User: The target is a CoA-binding domain-containing protein from Pseudomonadota: MGKGNAEMVIGLRRDPGFGPVVMVGMGGILIEVQKDVVFHRAPVSESEAARMLDQLKSKQILNGVRGAPPVDRAALCRMIAAVSRFGAASGDWLQELDLNPVLAGPDGAIAVDCLLISDS
The starting binder is a nanobody: QVKLEESGGGLVQAGGSLRLSCAASGRTSNLDAFGWFRQTPGKERELVAAILDAVGVTHYADSVKGRFTISRDNAKSTVYLQMNSLKPEDTAVYYCAALDDRGYFNYWGPGTQVTVSS

The two are predicted to dock like this:
Amino acid sequence: MGKGNAEMVIGLRRDPGFGPVVMVGMGGILIEVQKDVVFHRAPVSESEAARMLDQLKSKQILNGVRGAPPVDRAALCRMIAAVSRFGAASGDWLQELDLNPVLAGPDGAIAVDCLLISDS
Amino acid sequence: QVKLEESGGGLVQAGGSLRLSCAASGRTSNLDAFGWFRQTPGKERELVAAILDAVGVTHYADSVKGRFTISRDNAKSTVYLQMNSLKPEDTAVYYCAALDDRGYFNYWGPGTQVTVSS
């Protein structure tokens, strides 16, 4: 039995009208083709992050498919909240942060790669 | 109840290196992000480096990129700033700060002086 991982994207954008906005989506082609993404003003609490996950079109993947165990939702929500707080605190210097992919599984969530765009 | 305390400052010649440490104590389990700031006389405090440890993200001010490295020892709740190739312009009081649960840097250490002589 290999590890069951869901690939996800967690992002932060600075919106001209709303300020920092956190985003979570399902990874890979799903986010671009099916627009399986949820946005919220940053910062978010862990409970608000949980509600964001419940709005994803493919949310059932997080519960495990075909014998895979569920992802650690608490760890994933902690990551989303932490990213959102970082974005809220960054002021003008952080324009975009993109964690892609985030591998979410029963043992936690790990950001495998990141892109950070800043203005000084 | 979070307490931050810097150490490792001092006098160093240009081109030298220093490593600053920031020990965090108290209820540190909720601290996900830290920053190093510095302040020179007559100027506003500026961000030098920031780390969001849970996801491995770091950010540096342009003036220190390639010379300074922020890191964290997860086991000891200690944040470091490795400062290489120091210049007289790096002379400042350096402060460690941590984010609160609302996304503000509200936890601060008392600061440690770094003086770089030519």
How does it sit?

Reply: Structures and binding effects here are computed from modelled interfaces, not measured. Numbering is sequential along each chain, not an antibody scheme.

The binder's CDR2 covers a hydrophobic patch: A50, L52, V55 and V57 lie against the target's helical M79, A82, V83 and F86 and strand residues L97, L99, A111 and C114. Binder L47 and H59 meet target W93. CDR1's D32 forms a salt bridge with target R85, while CDR3 rests on target R85 and A89.

User: The first step swaps N30G+D101E into the binder. What happens?

Reply: N30 has no stable contact, and D101 grazes target R85. Predicted binding is reduced. Both new residues only brush R85, so the contacts don't explain the drop. The start remains the baseline, the best design so far.

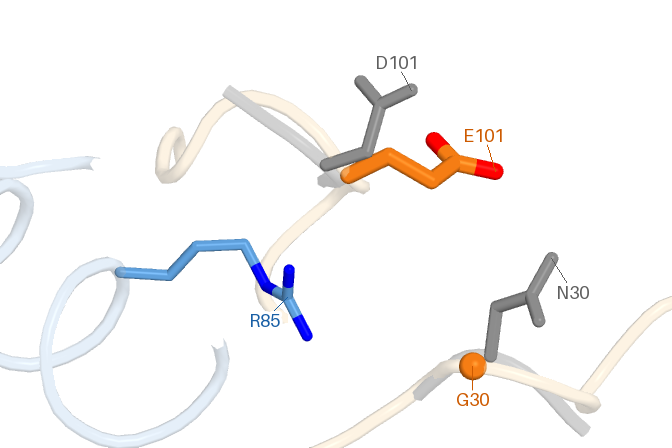
N30G and D101E near target R85, with old side chains gray, new ones orange and target residues blue. These views use one predicted model apiece and draw its polar contacts as dashes; the discussion ignores those that don't recur across predictions.

User: And H59R+F105Y?

Reply: H59 lies against target W93, and F105 against target A89. The variant is far inferior by the score, with no reliable placement. Arginine may suit the tryptophan surface less than histidine's compact ring, but either swap could be responsible.

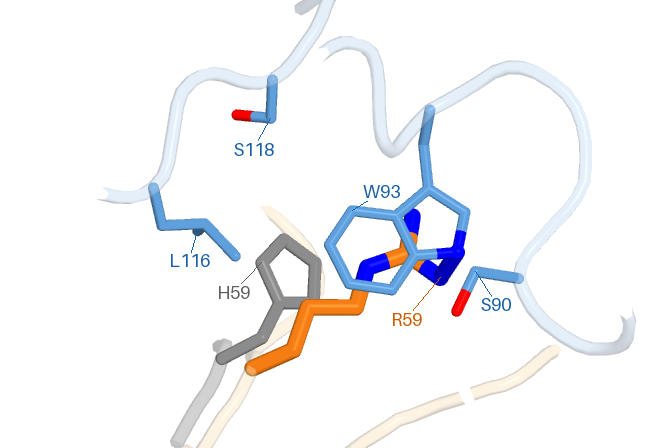
H59R with target S90, W93, L116 and S118.

User: What about H59W+G103T?

Reply: H59 meets target W93, and G103 makes a backbone hydrogen bond with target A89. Predicted binding falls sharply, and the binder's position becomes uncertain. Both swaps add bulk, so crowding is plausible.

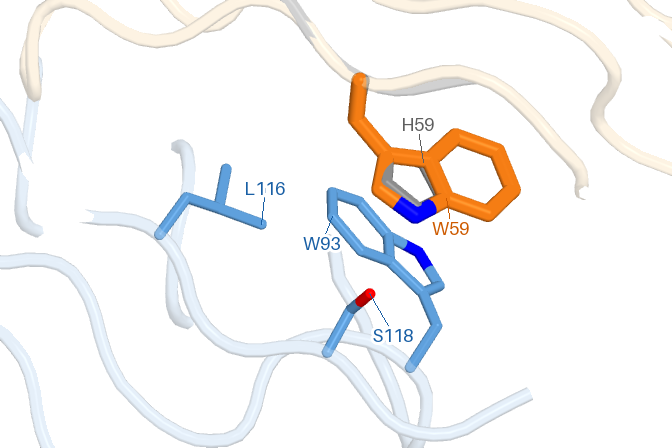
H59W laid onto the earlier pose, with target W93, L116 and S118.

User: How does L52Y+R102D fare?

Reply: L52 nestles against target A82, V83 and F86, while R102 skims target P43 and R85. This is a much poorer predicted binder. Y52 keeps only F86, and D102 grazes P43 and A88. The binder shifts, making some new contacts but pulling its L47 off target W93 and its V55 off target M79. Tyrosine is probably too large here.

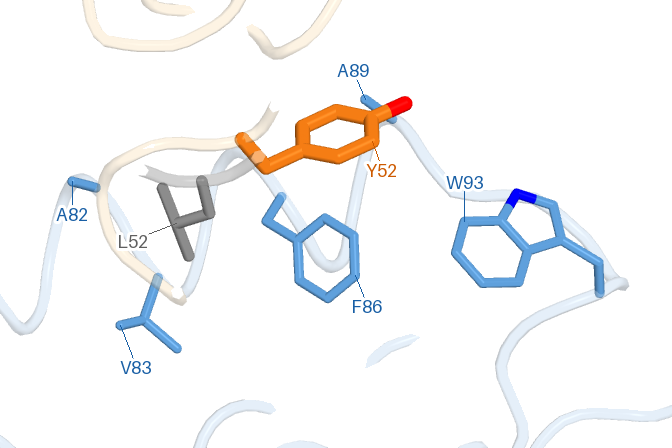
L52Y with target A82, V83, F86, A89 and W93.

User: And I51W+T58M?

Reply: I51 only brushes target F86, and T58 target L116. The pair is inferior by the score. W51 still contributes little contact, while M58 settles against target F86, L97 and L116. However, binder V57 loses F86 and C114, and V55 loses M79, so the added bulk may displace useful packing.

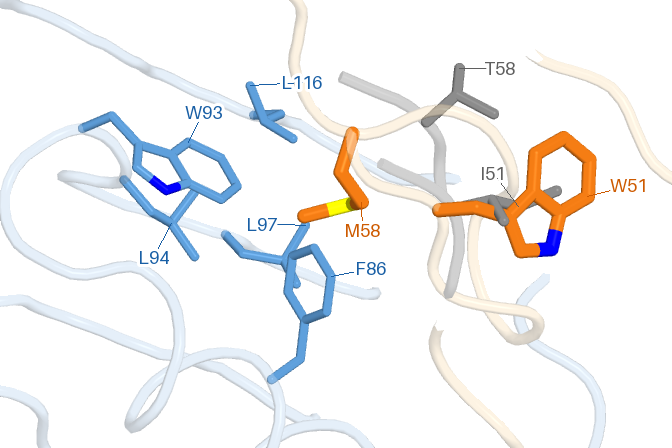
I51W and T58M with target F86, W93, L94, L97 and L116.

User: What does D32W+G103M do?

Reply: D32 touches target A82 and pairs with R85, and G103 bonds to target A89's backbone. Predicted binding is greatly reduced, leaving no dependable pose. Tryptophan cannot form the salt bridge, a likely cost, though methionine could also matter.

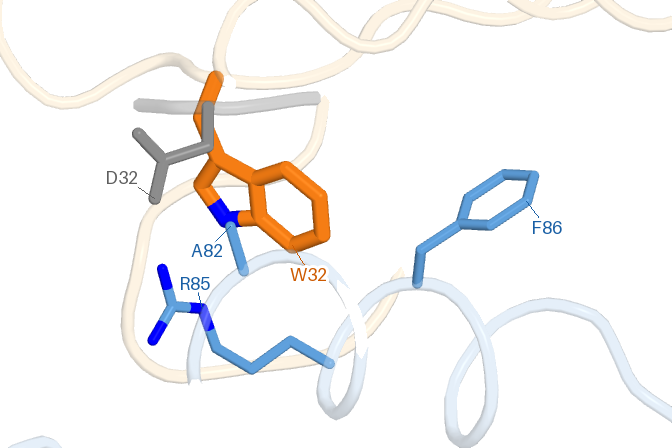
D32W with target A82, R85 and F86.

User: And H59Q+D100W?

Reply: H59 sits on target W93, and D100 hardly reaches target R85. The result is a far poorer predicted binder whose placement is unclear. Losing histidine's ring may hurt, as may removing an acid near R85.

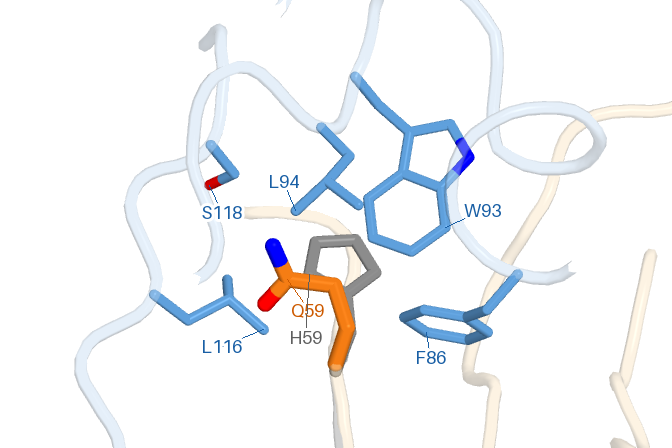
H59Q with target F86, W93, L94, L116 and S118.

User: What about V57A+H59N?

Reply: V57 fits against target F86, L97 and C114, and H59 against W93. By the score this is far inferior, and no convincing pose emerges. Both side chains shrink, probably leaving the hydrophobic patch underfilled.

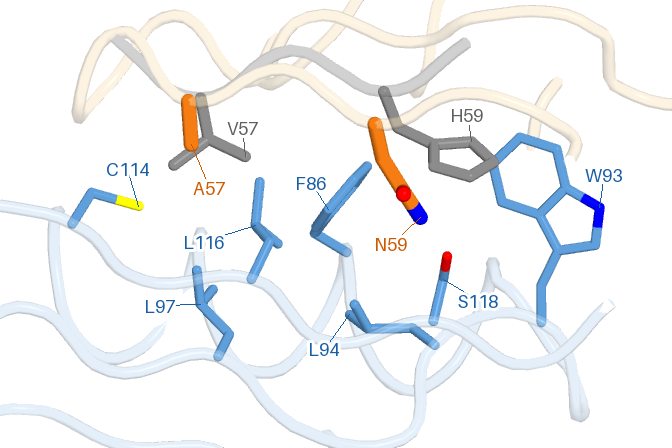
V57A and H59N with target F86, W93, L94, L97, C114, L116 and S118.

User: How about L99N+D101E?

Reply: The binder's L99 leans on target R85 and A89, while D101 grazes R85. Predicted binding drops steeply, with no trustworthy pose. A polar amide may suit that nonpolar contact badly, although D101E also featured in an earlier decline.

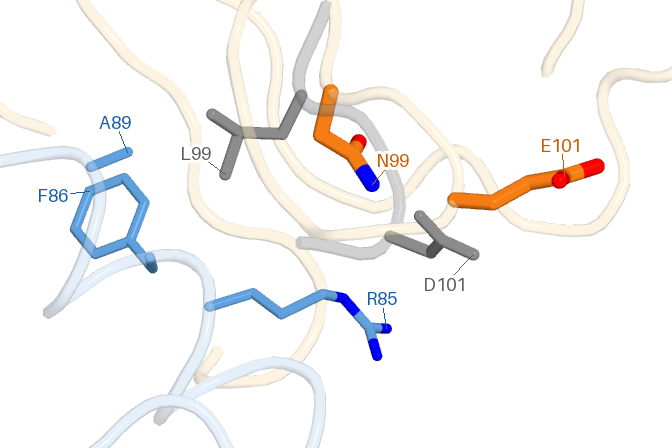
L99N and D101E laid onto the earlier pose, with target R85, F86 and A89.

User: And D101K+G103P?

Reply: D101 skims target R85, and G103 has its backbone bond to target A89. Predicted binding is essentially unchanged, so the baseline stays. K101 still only skims R85, suggesting that an acid is not essential there. P103 keeps the bond and adds target P43. Elsewhere, gains such as binder A33 on target F86 may offset losses such as binder L52 on target A82.

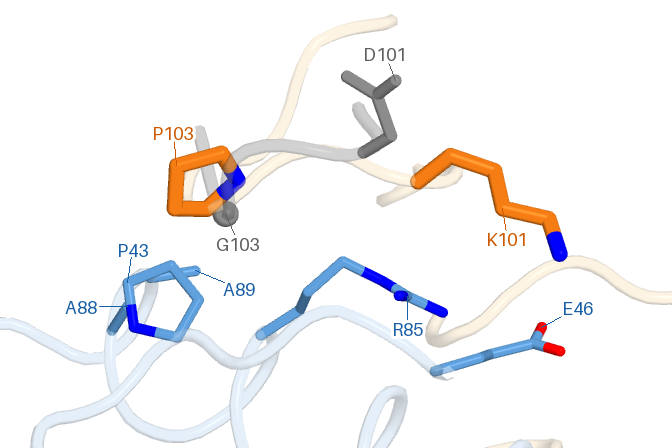
D101K and G103P with target P43, E46, R85, A88 and A89.

User: What comes of D101Y+R102K?

Reply: Both old residues lightly touch target R85, and R102 also brushes P43. The variant is a much poorer predicted binder and cannot be placed reliably. Such faint contacts don't explain so large a loss.

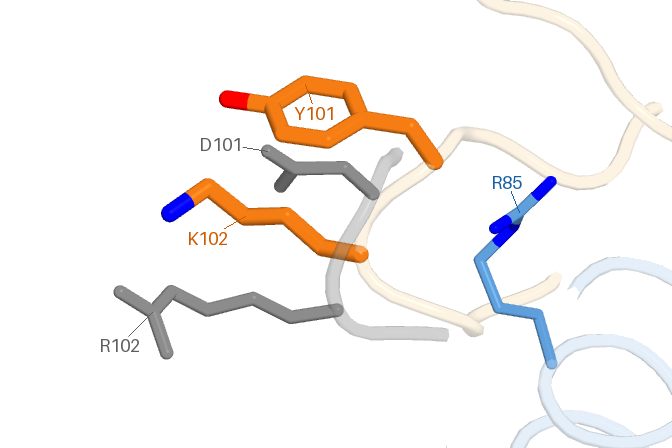
D101Y and R102K near target R85.

User: And I51M+L52I+F105Y?

Reply: I51 grazes target F86, L52 contacts A82, V83 and F86, and F105 rests on A89. Predicted binding is improved, and all three swaps enter the baseline. M51 makes no lasting contact, I52 keeps only F86, and Y105 stays on A89. Binder V55 gains target V83 while V57 loses F86. The contacts don't reveal which swap helps, but tolerance of Y105 here casts suspicion on H59R in the earlier pair.

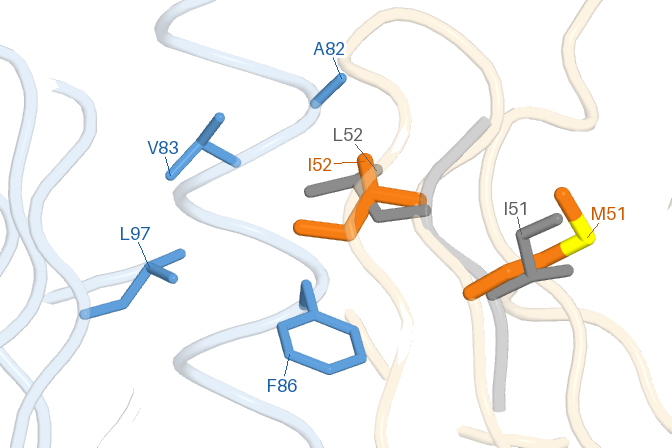
I51M and L52I with target A82, V83, F86 and L97.

User: From there, what about I52L+A54I?

Reply: I52 touches just target F86, and A54 has no consistent partner. This is superior by the score and becomes the baseline. The restored L52 regains target A82 and V83, and I54 reaches target R78 and M79, though binder V55 gives up V83. Fuller hydrophobic coverage of the helix probably helps, through either swap or both.

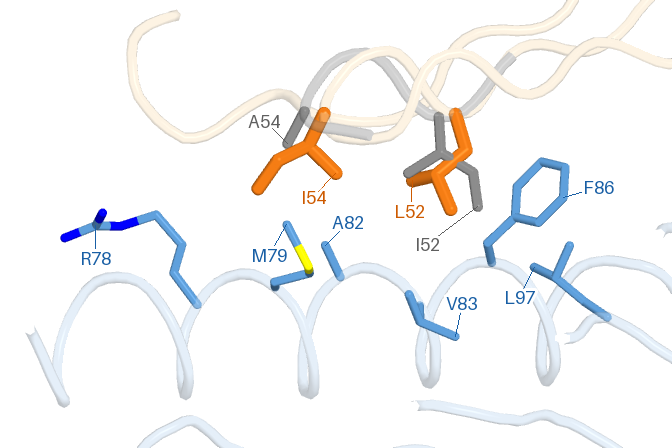
I52L and A54I with target R78, M79, A82, V83, F86 and L97.

User: And L52Y+D101Y?

Reply: L52 lies against target A82, V83 and F86, and D101 brushes R85. Predicted binding is heavily reduced, and the pose is undetermined. Crowding at 52 would fit, but each swap has already appeared in a large decline.

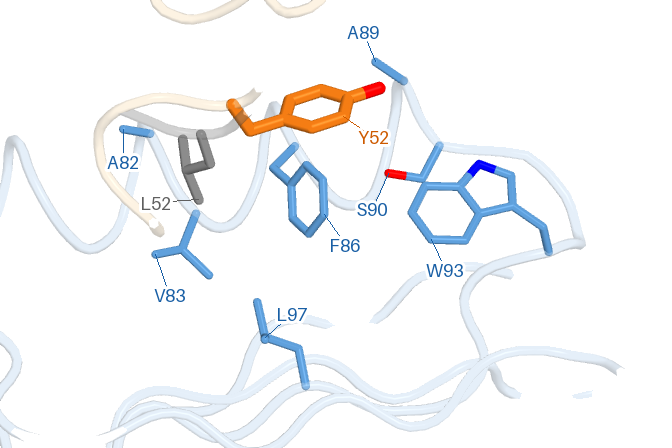
L52Y with target A82, V83, F86, A89, S90, W93 and L97.

User: How does A33Q+G103S do?

Reply: A33 just reaches target F86, and G103 now only skims target R85, A88 and A89. The pair is far inferior by the score. Q33 hydrogen-bonds to the backbone of target A82 and F86 and presses on R85 and F86, while S103 meets P43. Binder D100 gains a backbone hydrogen bond to R85, but D32 loses its salt bridge and its A82 contact. The new bonds apparently don't compensate.

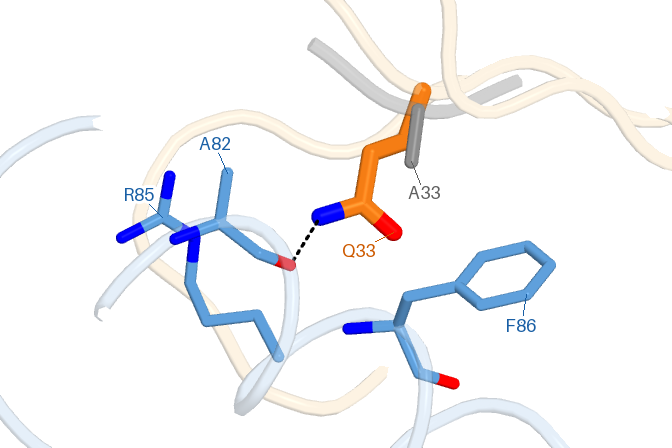
A33Q with target A82, R85 and F86.

User: And A33T+L99V?

Reply: A33 grazes target F86, and binder L99 rests on target R85 and A89. This is a better predicted binder, and both swaps are carried forward. T33 sits against F86, V99 keeps leucine's partners, and binder G103 recovers its backbone bond to A89. Binder A50 loses F86, and I54 loses R78. Compact branched side chains may fit the helix more snugly, though neither swap is isolated.

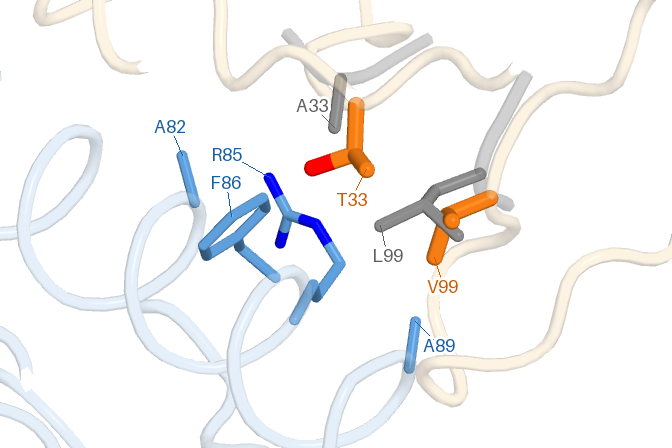
A33T and L99V with target A82, R85, F86 and A89.

User: What about D32L+L52Y?

Reply: D32 meets target A82 and pairs with R85, and L52 covers A82, V83 and F86. Predicted binding is much reduced, without a credible pose. Losing the charge pair and crowding the helix are both likely costs.

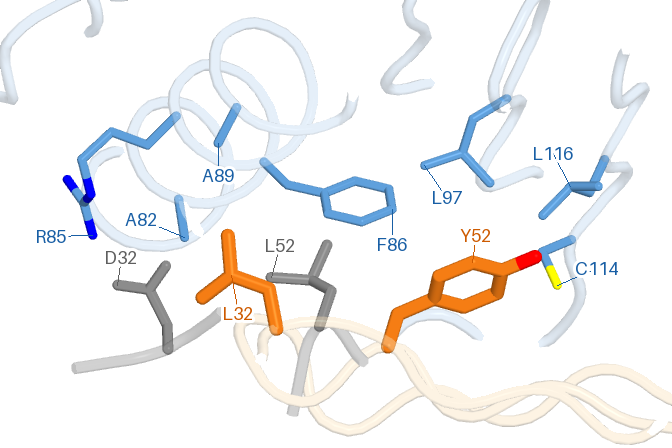
D32L and L52Y with target A82, R85, F86, A89, L97, C114 and L116.

User: And I54N+V57I?

Reply: I54 now lies on target M79 and A82, and V57 on F86, L97 and C114. Predicted binding is about the same, and the baseline holds. N54 has no persistent contact, I57 keeps valine's partners, and binder V55 loses target A111. Either I54's packing matters little or the larger I57 compensates.

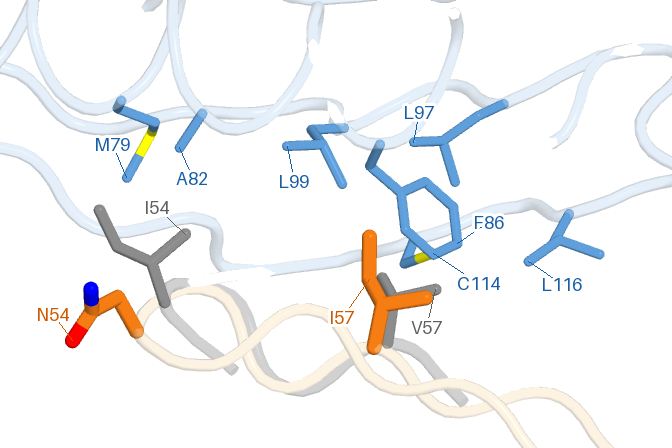
I54N and V57I with target M79, A82, F86, L97, L99, C114 and L116.

User: Which design is best overall?

Reply: The one carrying A33T+I51M+A54I+L99V+F105Y, a far better predicted binder than the start, with a confidently modelled interface: QVKLEESGGGLVQAGGSLRLSCAASGRTSNLDTFGWFRQTPGKERELVAAMLDIVGVTHYADSVKGRFTISRDNAKSTVYLQMNSLKPEDTAVYYCAAVDDRGYYNYWGPGTQVTVSS

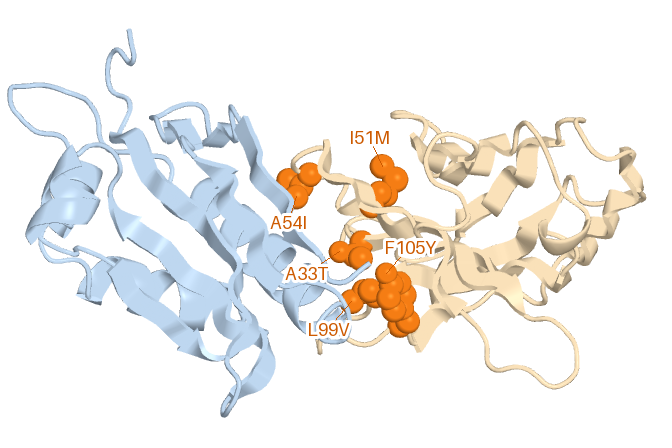
The final complex, target pale blue and binder pale orange, with side chains changed from the start as orange spheres.

User: So what does this target want?

Reply: The predictions favor medium-sized aliphatic side chains over the target's hydrophobic patch: binder L52 on A82, V83 and F86, V55 on M79, L99 and A111, and valine or isoleucine at 57 on F86, L97 and C114. Binder I54 extends that cover but may be dispensable, and the small T33 fits against target F86.

Around the patch, they favor the acidic binder D32 opposite target R85, and binder L47 and H59 on target W93. Against target A89, they favor a compact nonpolar residue at binder 99, an aromatic at 105, and a backbone hydrogen bond from 103, which glycine or proline can supply.

They disfavor tyrosine at binder 52, replacing D32 or H59, and new contacts that displace established ones, as seen with W51 plus M58 or Q33 plus S103. Since swaps always come in combination, these preferences for individual positions remain inferences.